Biochemist: The target is the damage-inducible protein DinB from Gammaproteobacteria, with this sequence: MQFAKAFQYKKWANRNLLDYGEQQFSKLPESDGTFFIRILNHTTVVDSLFISRILGEPEKYRGDNTVETPTLSALRDTMNLNDSWLVHYAESAS

The starting binder is this nanobody, numbered sequentially along its chain: QVQLVETGGGLVQPGGSLRLSCTASGFTFSKYSMTWYRQAPGKQRELVAVIYSKGGYTNYTDSVRGRFTISRDNTKNMVYLQMNSLKPEDTAVYYCNVLLYYSWGQGTQVTVSS

Structural biologist: All the structures and effects we discuss are computed predictions, not measurements, and real binding may differ.

Biochemist: Is binding preserved in the nanobody's Y52W, Y102I mutant?

Structural biologist: No, it's predicted to be greatly reduced. The binder's Y52, in CDR2, lies against the target's I51, L55 and W85, while Y102, in CDR3, only grazes target R62 and T66. The mutant has no reliable placement on DinB. Tryptophan may be too bulky for that hydrophobic patch, but either mutation could be responsible.

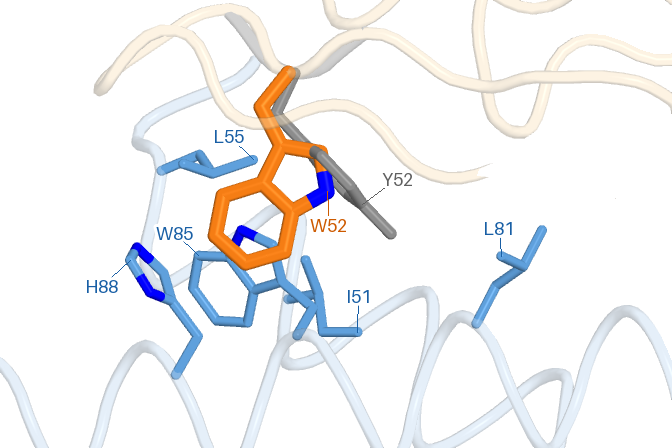
Y52W overlaid on the earlier pose, with the old side chain gray, the new one orange, and target I51, L55, L81, W85 and H88 blue. In every panel, a dashed line is a polar contact in that particular model; the text goes by what most predictions agree on, which may be fewer bonds.

Biochemist: Is Y102F on its own bad news for binding?

Structural biologist: No, good news: predicted binding rises. Where tyrosine only skims the surface, phenylalanine settles against target Y61 and T66. Dropping the hydroxyl plausibly lets the ring sit closer without burying a polar group. This mutant becomes the incumbent, the design we build on and compare against.

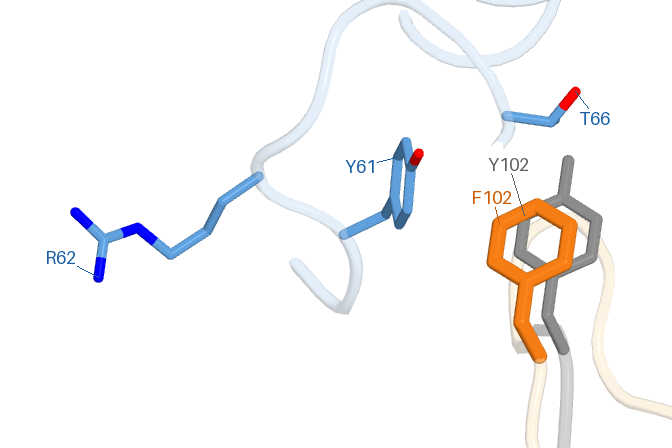
Y102F beside target Y61, R62 and T66.

Biochemist: Any binding penalty from S53R with L99K?

Structural biologist: Yes, a heavy predicted penalty. The binder's S53, in CDR2, hydrogen-bonds to target E57, and the backbone of L99, in CDR3, bonds to target K60. Arginine might seem a natural partner for glutamate, but no convincing complex emerges. It may be too long, or the new lysine may repel target K60.

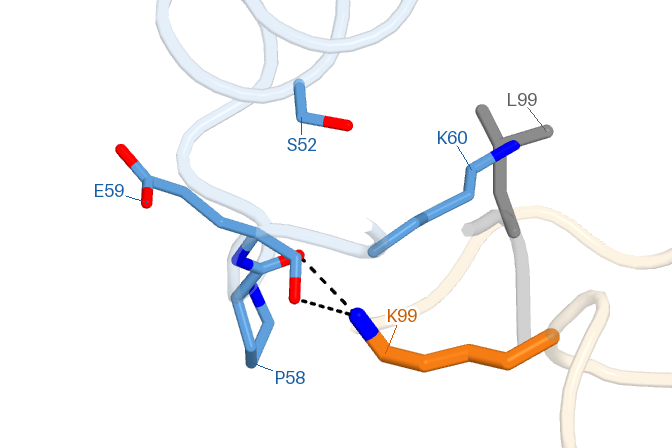
L99K with target S52, P58, E59 and K60.

Biochemist: What is the expected affinity change for S53F?

Structural biologist: A large predicted decrease, with no dependable binding mode. Phenylalanine cannot make serine's hydrogen bond to target E57, and it brings a bulky nonpolar ring toward a charged group. That suggests this position needs something small and polar.

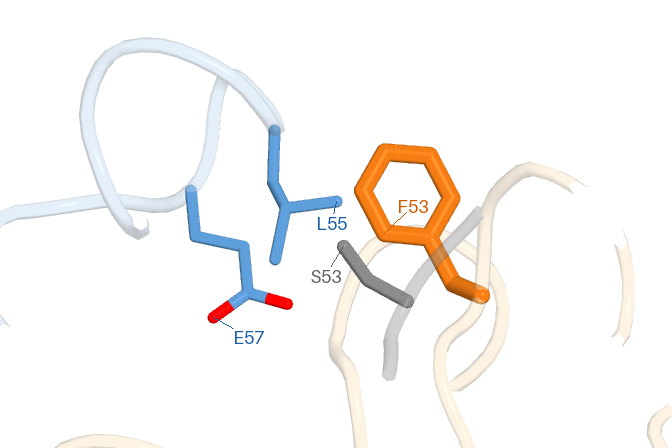
S53F near target L55 and E57.

Biochemist: Does Y57L hurt binding?

Structural biologist: Yes, it's predicted to hurt. The binder's Y57, in CDR2, rests against target H88 and hydrogen-bonds to it, whereas leucine finds no lasting partner. The nanobody shifts, gaining contacts with target L81 and W85, but its framework Q44 loses hold of target T69, P70 and T71. Tyrosine's reach and hydroxyl may help set the orientation.

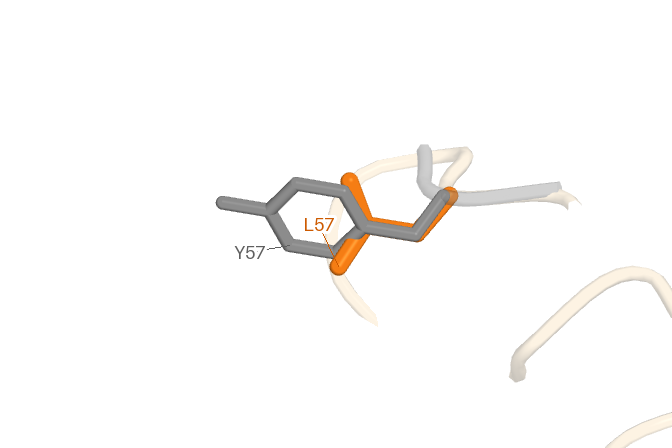
Y57L, with the old binder superimposed on the new pose and no target residue near enough to draw.

Biochemist: Is binding preserved with Y32R and Y57H together?

Structural biologist: No, it's expected to fall sharply. The binder's Y32, in CDR1, leans on target P58 and K60. Arginine keeps P58 and bonds to its backbone, but gives up K60. Histidine at binder position 57 loses the contact with target H88, so a polar ring apparently isn't enough there. The nanobody moves again and its Q44 lets go, though I can't divide the blame between the mutations.

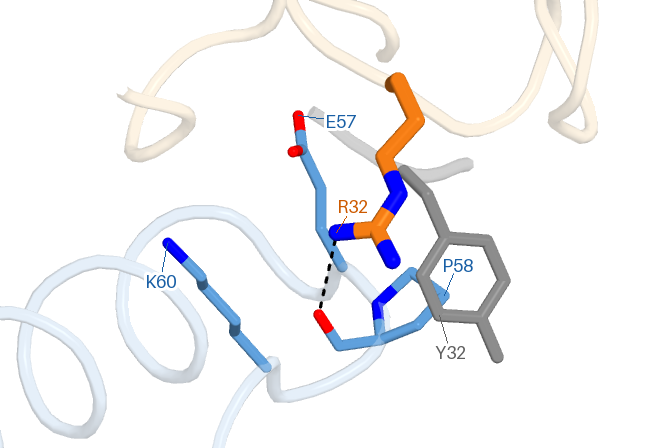
Y32R alongside target E57, P58 and K60.

Biochemist: Frankly, is S33E bad news?

Structural biologist: Yes, modelled binding suffers badly. The binder's S33, in CDR1, hydrogen-bonds to target E57 through both backbone and side chain. The mutant can't be placed with confidence, perhaps because glutamate puts a longer, negatively charged side chain beside that acid.

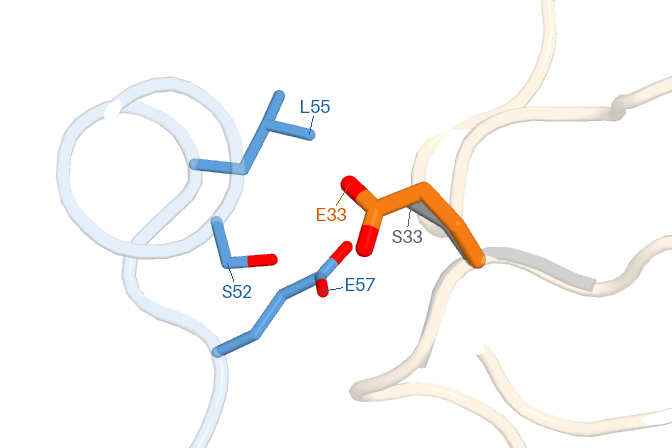
S33E superimposed on the earlier pose, with target S52, L55 and E57.

Biochemist: Any penalty from S33Y?

Structural biologist: Yes, a severe one is predicted. Tyrosine keeps a hydroxyl, but carries it much farther from the backbone than serine does, and no trustworthy complex results. The ring probably can't fit where serine meets target E57.

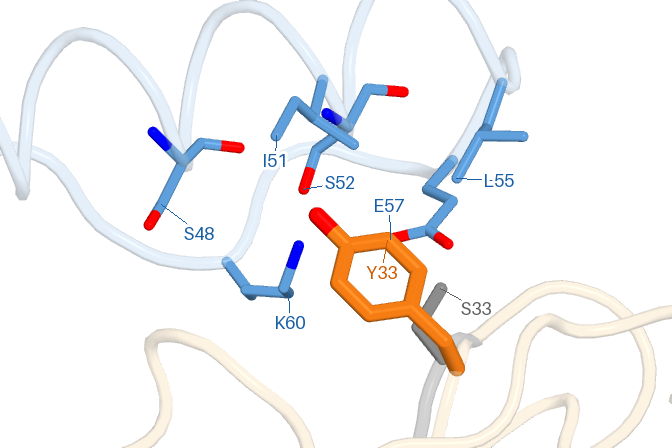
S33Y set onto the earlier pose, among target S48, I51, S52, L55, E57 and K60.

Biochemist: What affinity change is expected for F29V with Y32R?

Structural biologist: A decrease is expected. Binder position 29 has no persistent target contact with either side chain. Here the binder's R32 forms a salt bridge with target E57 and still touches P58, but tyrosine's contact with target K60 disappears, as does binder Q44's hold on target T69 and P70. A new salt bridge doesn't guarantee a net gain, and F29V might also disturb the loop from within.

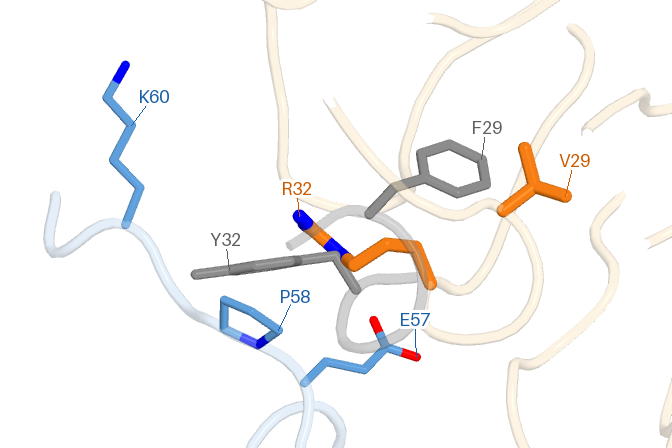
Y32R and F29V, with target E57, P58 and K60.

Biochemist: Does S33K hurt binding?

Structural biologist: Yes, badly, according to the prediction. Lysine complements the charge of target E57, yet serine's hydrogen bonds give way to no credible binding mode. With acidic, aromatic and basic replacements all failing, size looks like the common problem.

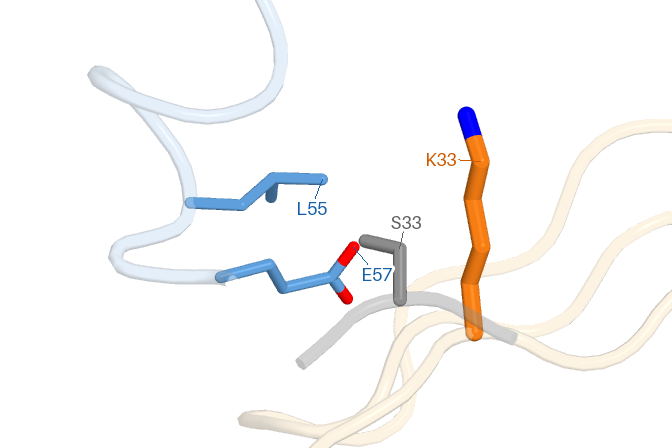
S33K next to target L55 and E57.

Biochemist: Is binding preserved in the K54I, L99S mutant?

Structural biologist: No, it's computed to be much weaker. The binder's K54, in CDR2, touches target L55 and hydrogen-bonds to its backbone; isoleucine keeps only the nonpolar contact. Serine at binder position 99 loses the backbone bond to target K60 and merely brushes that residue and E57. Binder K31, Y32 and Q44 lose contacts too, so the damage appears to spread beyond the mutated sites.

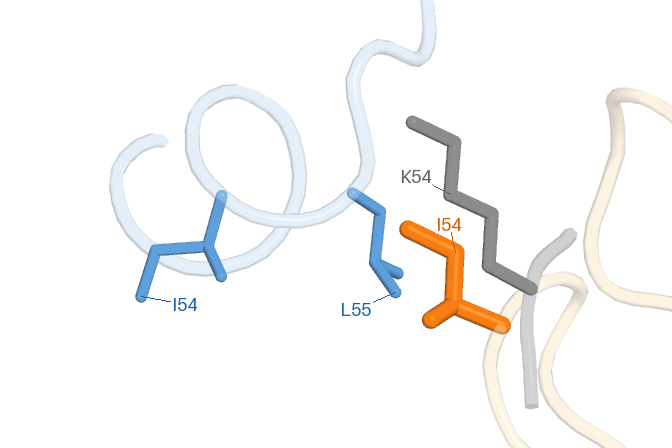
K54I with target I54 and L55.

Biochemist: Is pairing K54I with Y57L bad news?

Structural biologist: Yes, predicted binding suffers greatly, and the nanobody has no well-defined position. The pair removes the side chains that hydrogen-bond to the target's L55 backbone and to its H88. Y57L is already unfavorable alone, and the larger drop suggests that K54I adds to the harm.

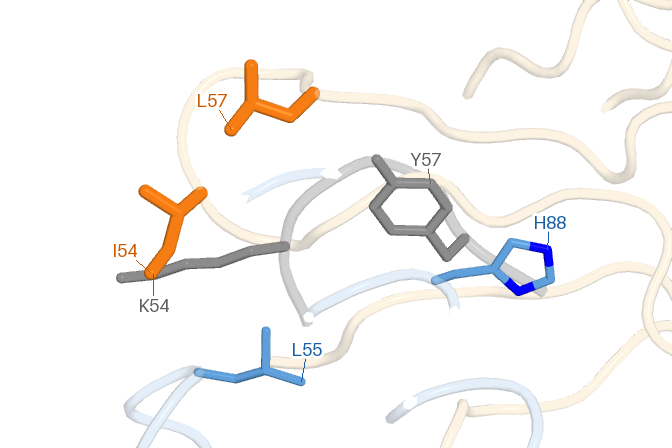
K54I and Y57L near target L55 and H88.

Biochemist: Any penalty from Y52F plus S53Y?

Structural biologist: Yes, a steep predicted penalty. In the incumbent, Y52 covers target I51, L55 and W85 while S53 bonds to target E57; the mutant yields no reliable arrangement. Given S53F, a ring at 53 could explain that by itself, so we can't judge Y52F.

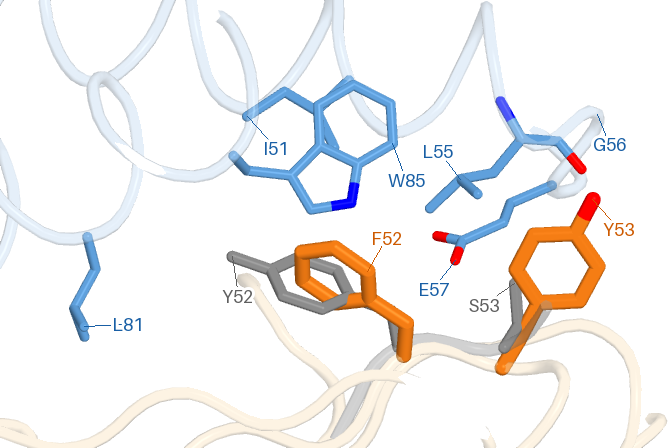
Y52F and S53Y overlaid on the earlier pose, with target I51, L55, G56, E57, L81 and W85.

Biochemist: What is the expected affinity change for S33N with F102M?

Structural biologist: A large predicted drop, leaving the binding mode uncertain. Asparagine can hydrogen-bond, but even it may be too big to replace serine beside target E57. Methionine, meanwhile, removes the flat ring lying against target Y61 and T66. Either change could matter.

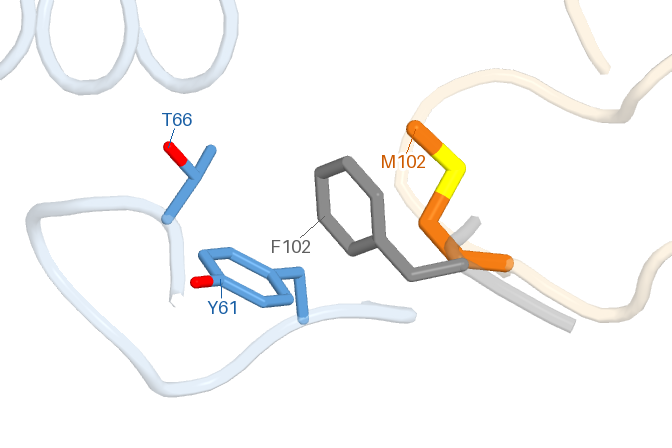
F102M placed on the earlier pose, beside target Y61 and T66.

Biochemist: Do K31Q and L99W together hurt binding?

Structural biologist: No, they're predicted to help. Binder position 31 touches target P58 as either lysine or glutamine. At 99, the backbone bond to target K60 gives way to a tryptophan lying against S48, I51 and S52 on a target helix, and the binder's L100 picks up K60. Binder Q44, Y52 and F102 lose their respective contacts with target P70, I51 and T66. The broad ring covering that helix is the likelier source of the gain, though the pair doesn't prove it. Both mutations join Y102F in the new incumbent.

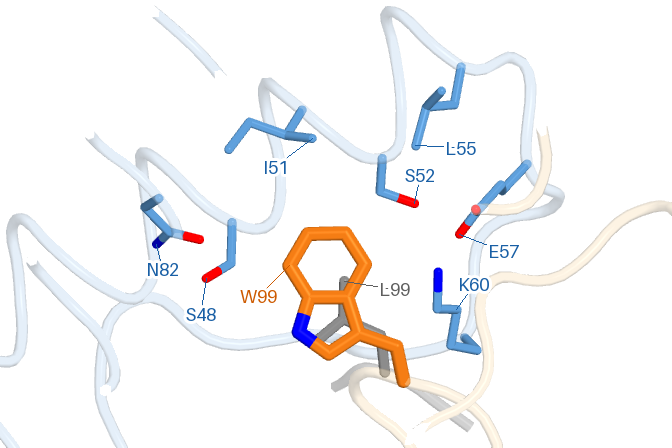
L99W among target S48, I51, S52, L55, E57, K60 and N82.

Biochemist: Is binding preserved with K54M and L100V?

Structural biologist: No, it's predicted to be far weaker, with no convincing fit to DinB. Methionine cannot supply lysine's hydrogen bond to the backbone of target L55. The binder's L100 reaches target S48, L49 and K60, and the shorter valine may not span that surface. Their separate costs are unknown.

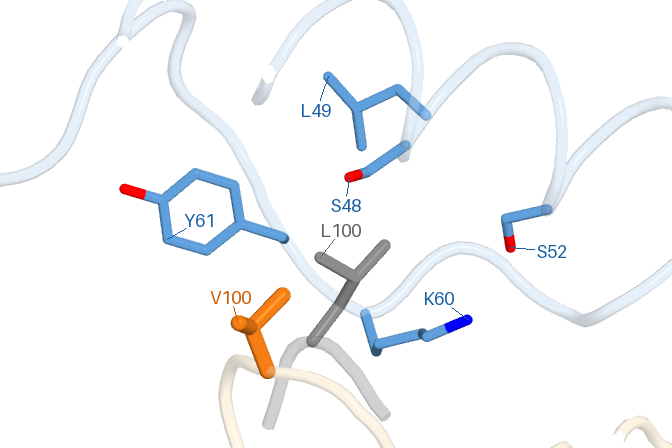
L100V superimposed on the earlier pose, with target S48, L49, S52, K60 and Y61.

Biochemist: Is W99N bad news for binding?

Structural biologist: Yes, computed binding suffers heavily. Asparagine touches target K60 but gives up tryptophan's coverage of S48, I51 and S52, and the binder's Q31, Y32 and Q44 also lose contacts. As a single mutation, this supports the idea that the large ring matters in the incumbent.

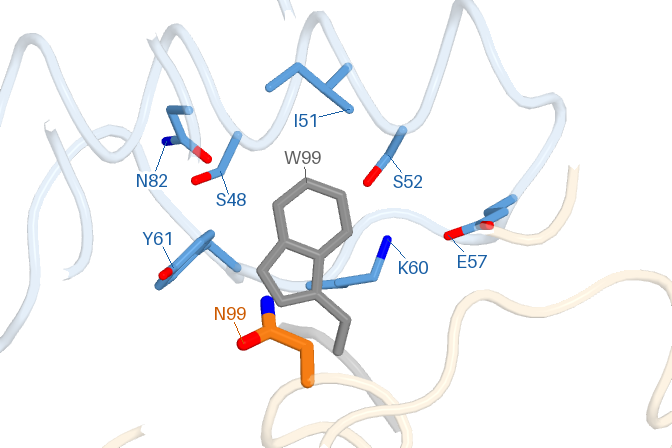
W99N with target S48, I51, S52, E57, K60, Y61 and N82.

Biochemist: Any penalty from N59F?

Structural biologist: Yes, a large one is expected. The binder's N59, in CDR2, sits against target L81, which might seem to welcome phenylalanine, yet the mutant can't be positioned reliably. The contacts don't explain this, although crowding is possible.

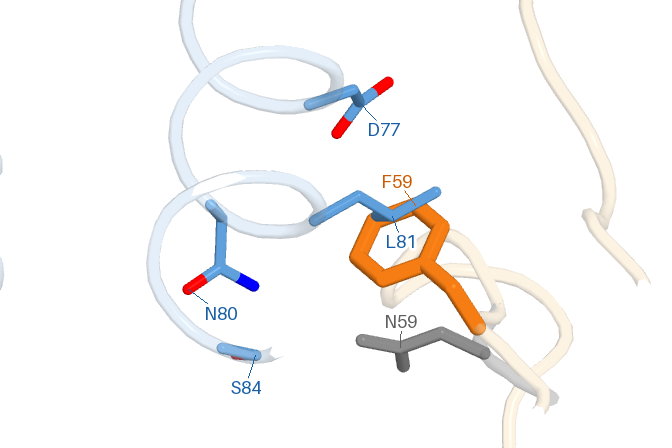
N59F overlaid on the earlier pose, near target D77, N80, L81 and S84.

Biochemist: Which design comes out best overall?

Structural biologist: The one carrying K31Q, L99W and Y102F. It's predicted to bind far better than the starting nanobody, with moderate confidence in the modelled interface. Its sequence is: QVQLVETGGGLVQPGGSLRLSCTASGFTFSQYSMTWYRQAPGKQRELVAVIYSKGGYTNYTDSVRGRFTISRDNTKNMVYLQMNSLKPEDTAVYYCNVWLYFSWGQGTQVTVSS

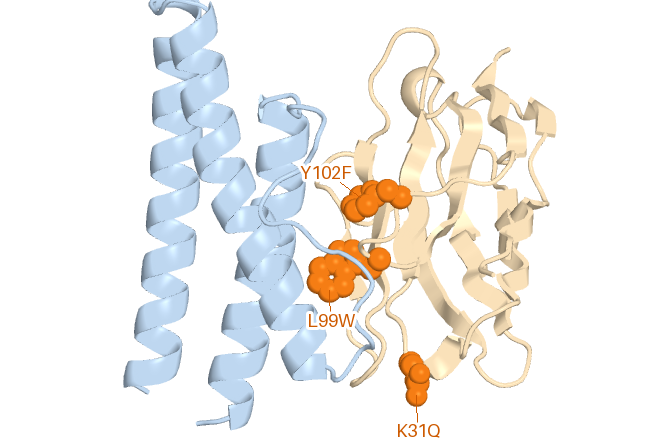
The whole final complex, with the target pale blue, the binder pale orange, and the side chains changed by K31Q, L99W and Y102F as orange spheres.

Biochemist: So what does this target want from a binder?

Structural biologist: The predictions favor a hydrophobic CDR3: tryptophan at 99 across target S48, I51 and S52, leucine at 100 beside it, and phenylalanine rather than tyrosine at 102 against target Y61. Around target E57, they favor small hydrogen-bonding side chains, namely the binder's serines at 33 and 53.

The best design also keeps Y32 against target P58 and K60, Y52 against target L55 and W85, and K54 bonded to the target's L55 backbone, although those binder positions, like 100, are only ever mutated in pairs. Single mutants support keeping Y57 by target H88 and the compact N59 by target L81. The binder's Q44 bonds to the backbone of target T69 and T71, and several weaker mutants lose part or all of that grip.

The predictions argue against enlarging either serine, even to offer a complementary charge, and against a bulky ring at 59, a small polar residue at 99, or trading the hydrogen-bonding side chains at 54 and 57 for purely nonpolar ones.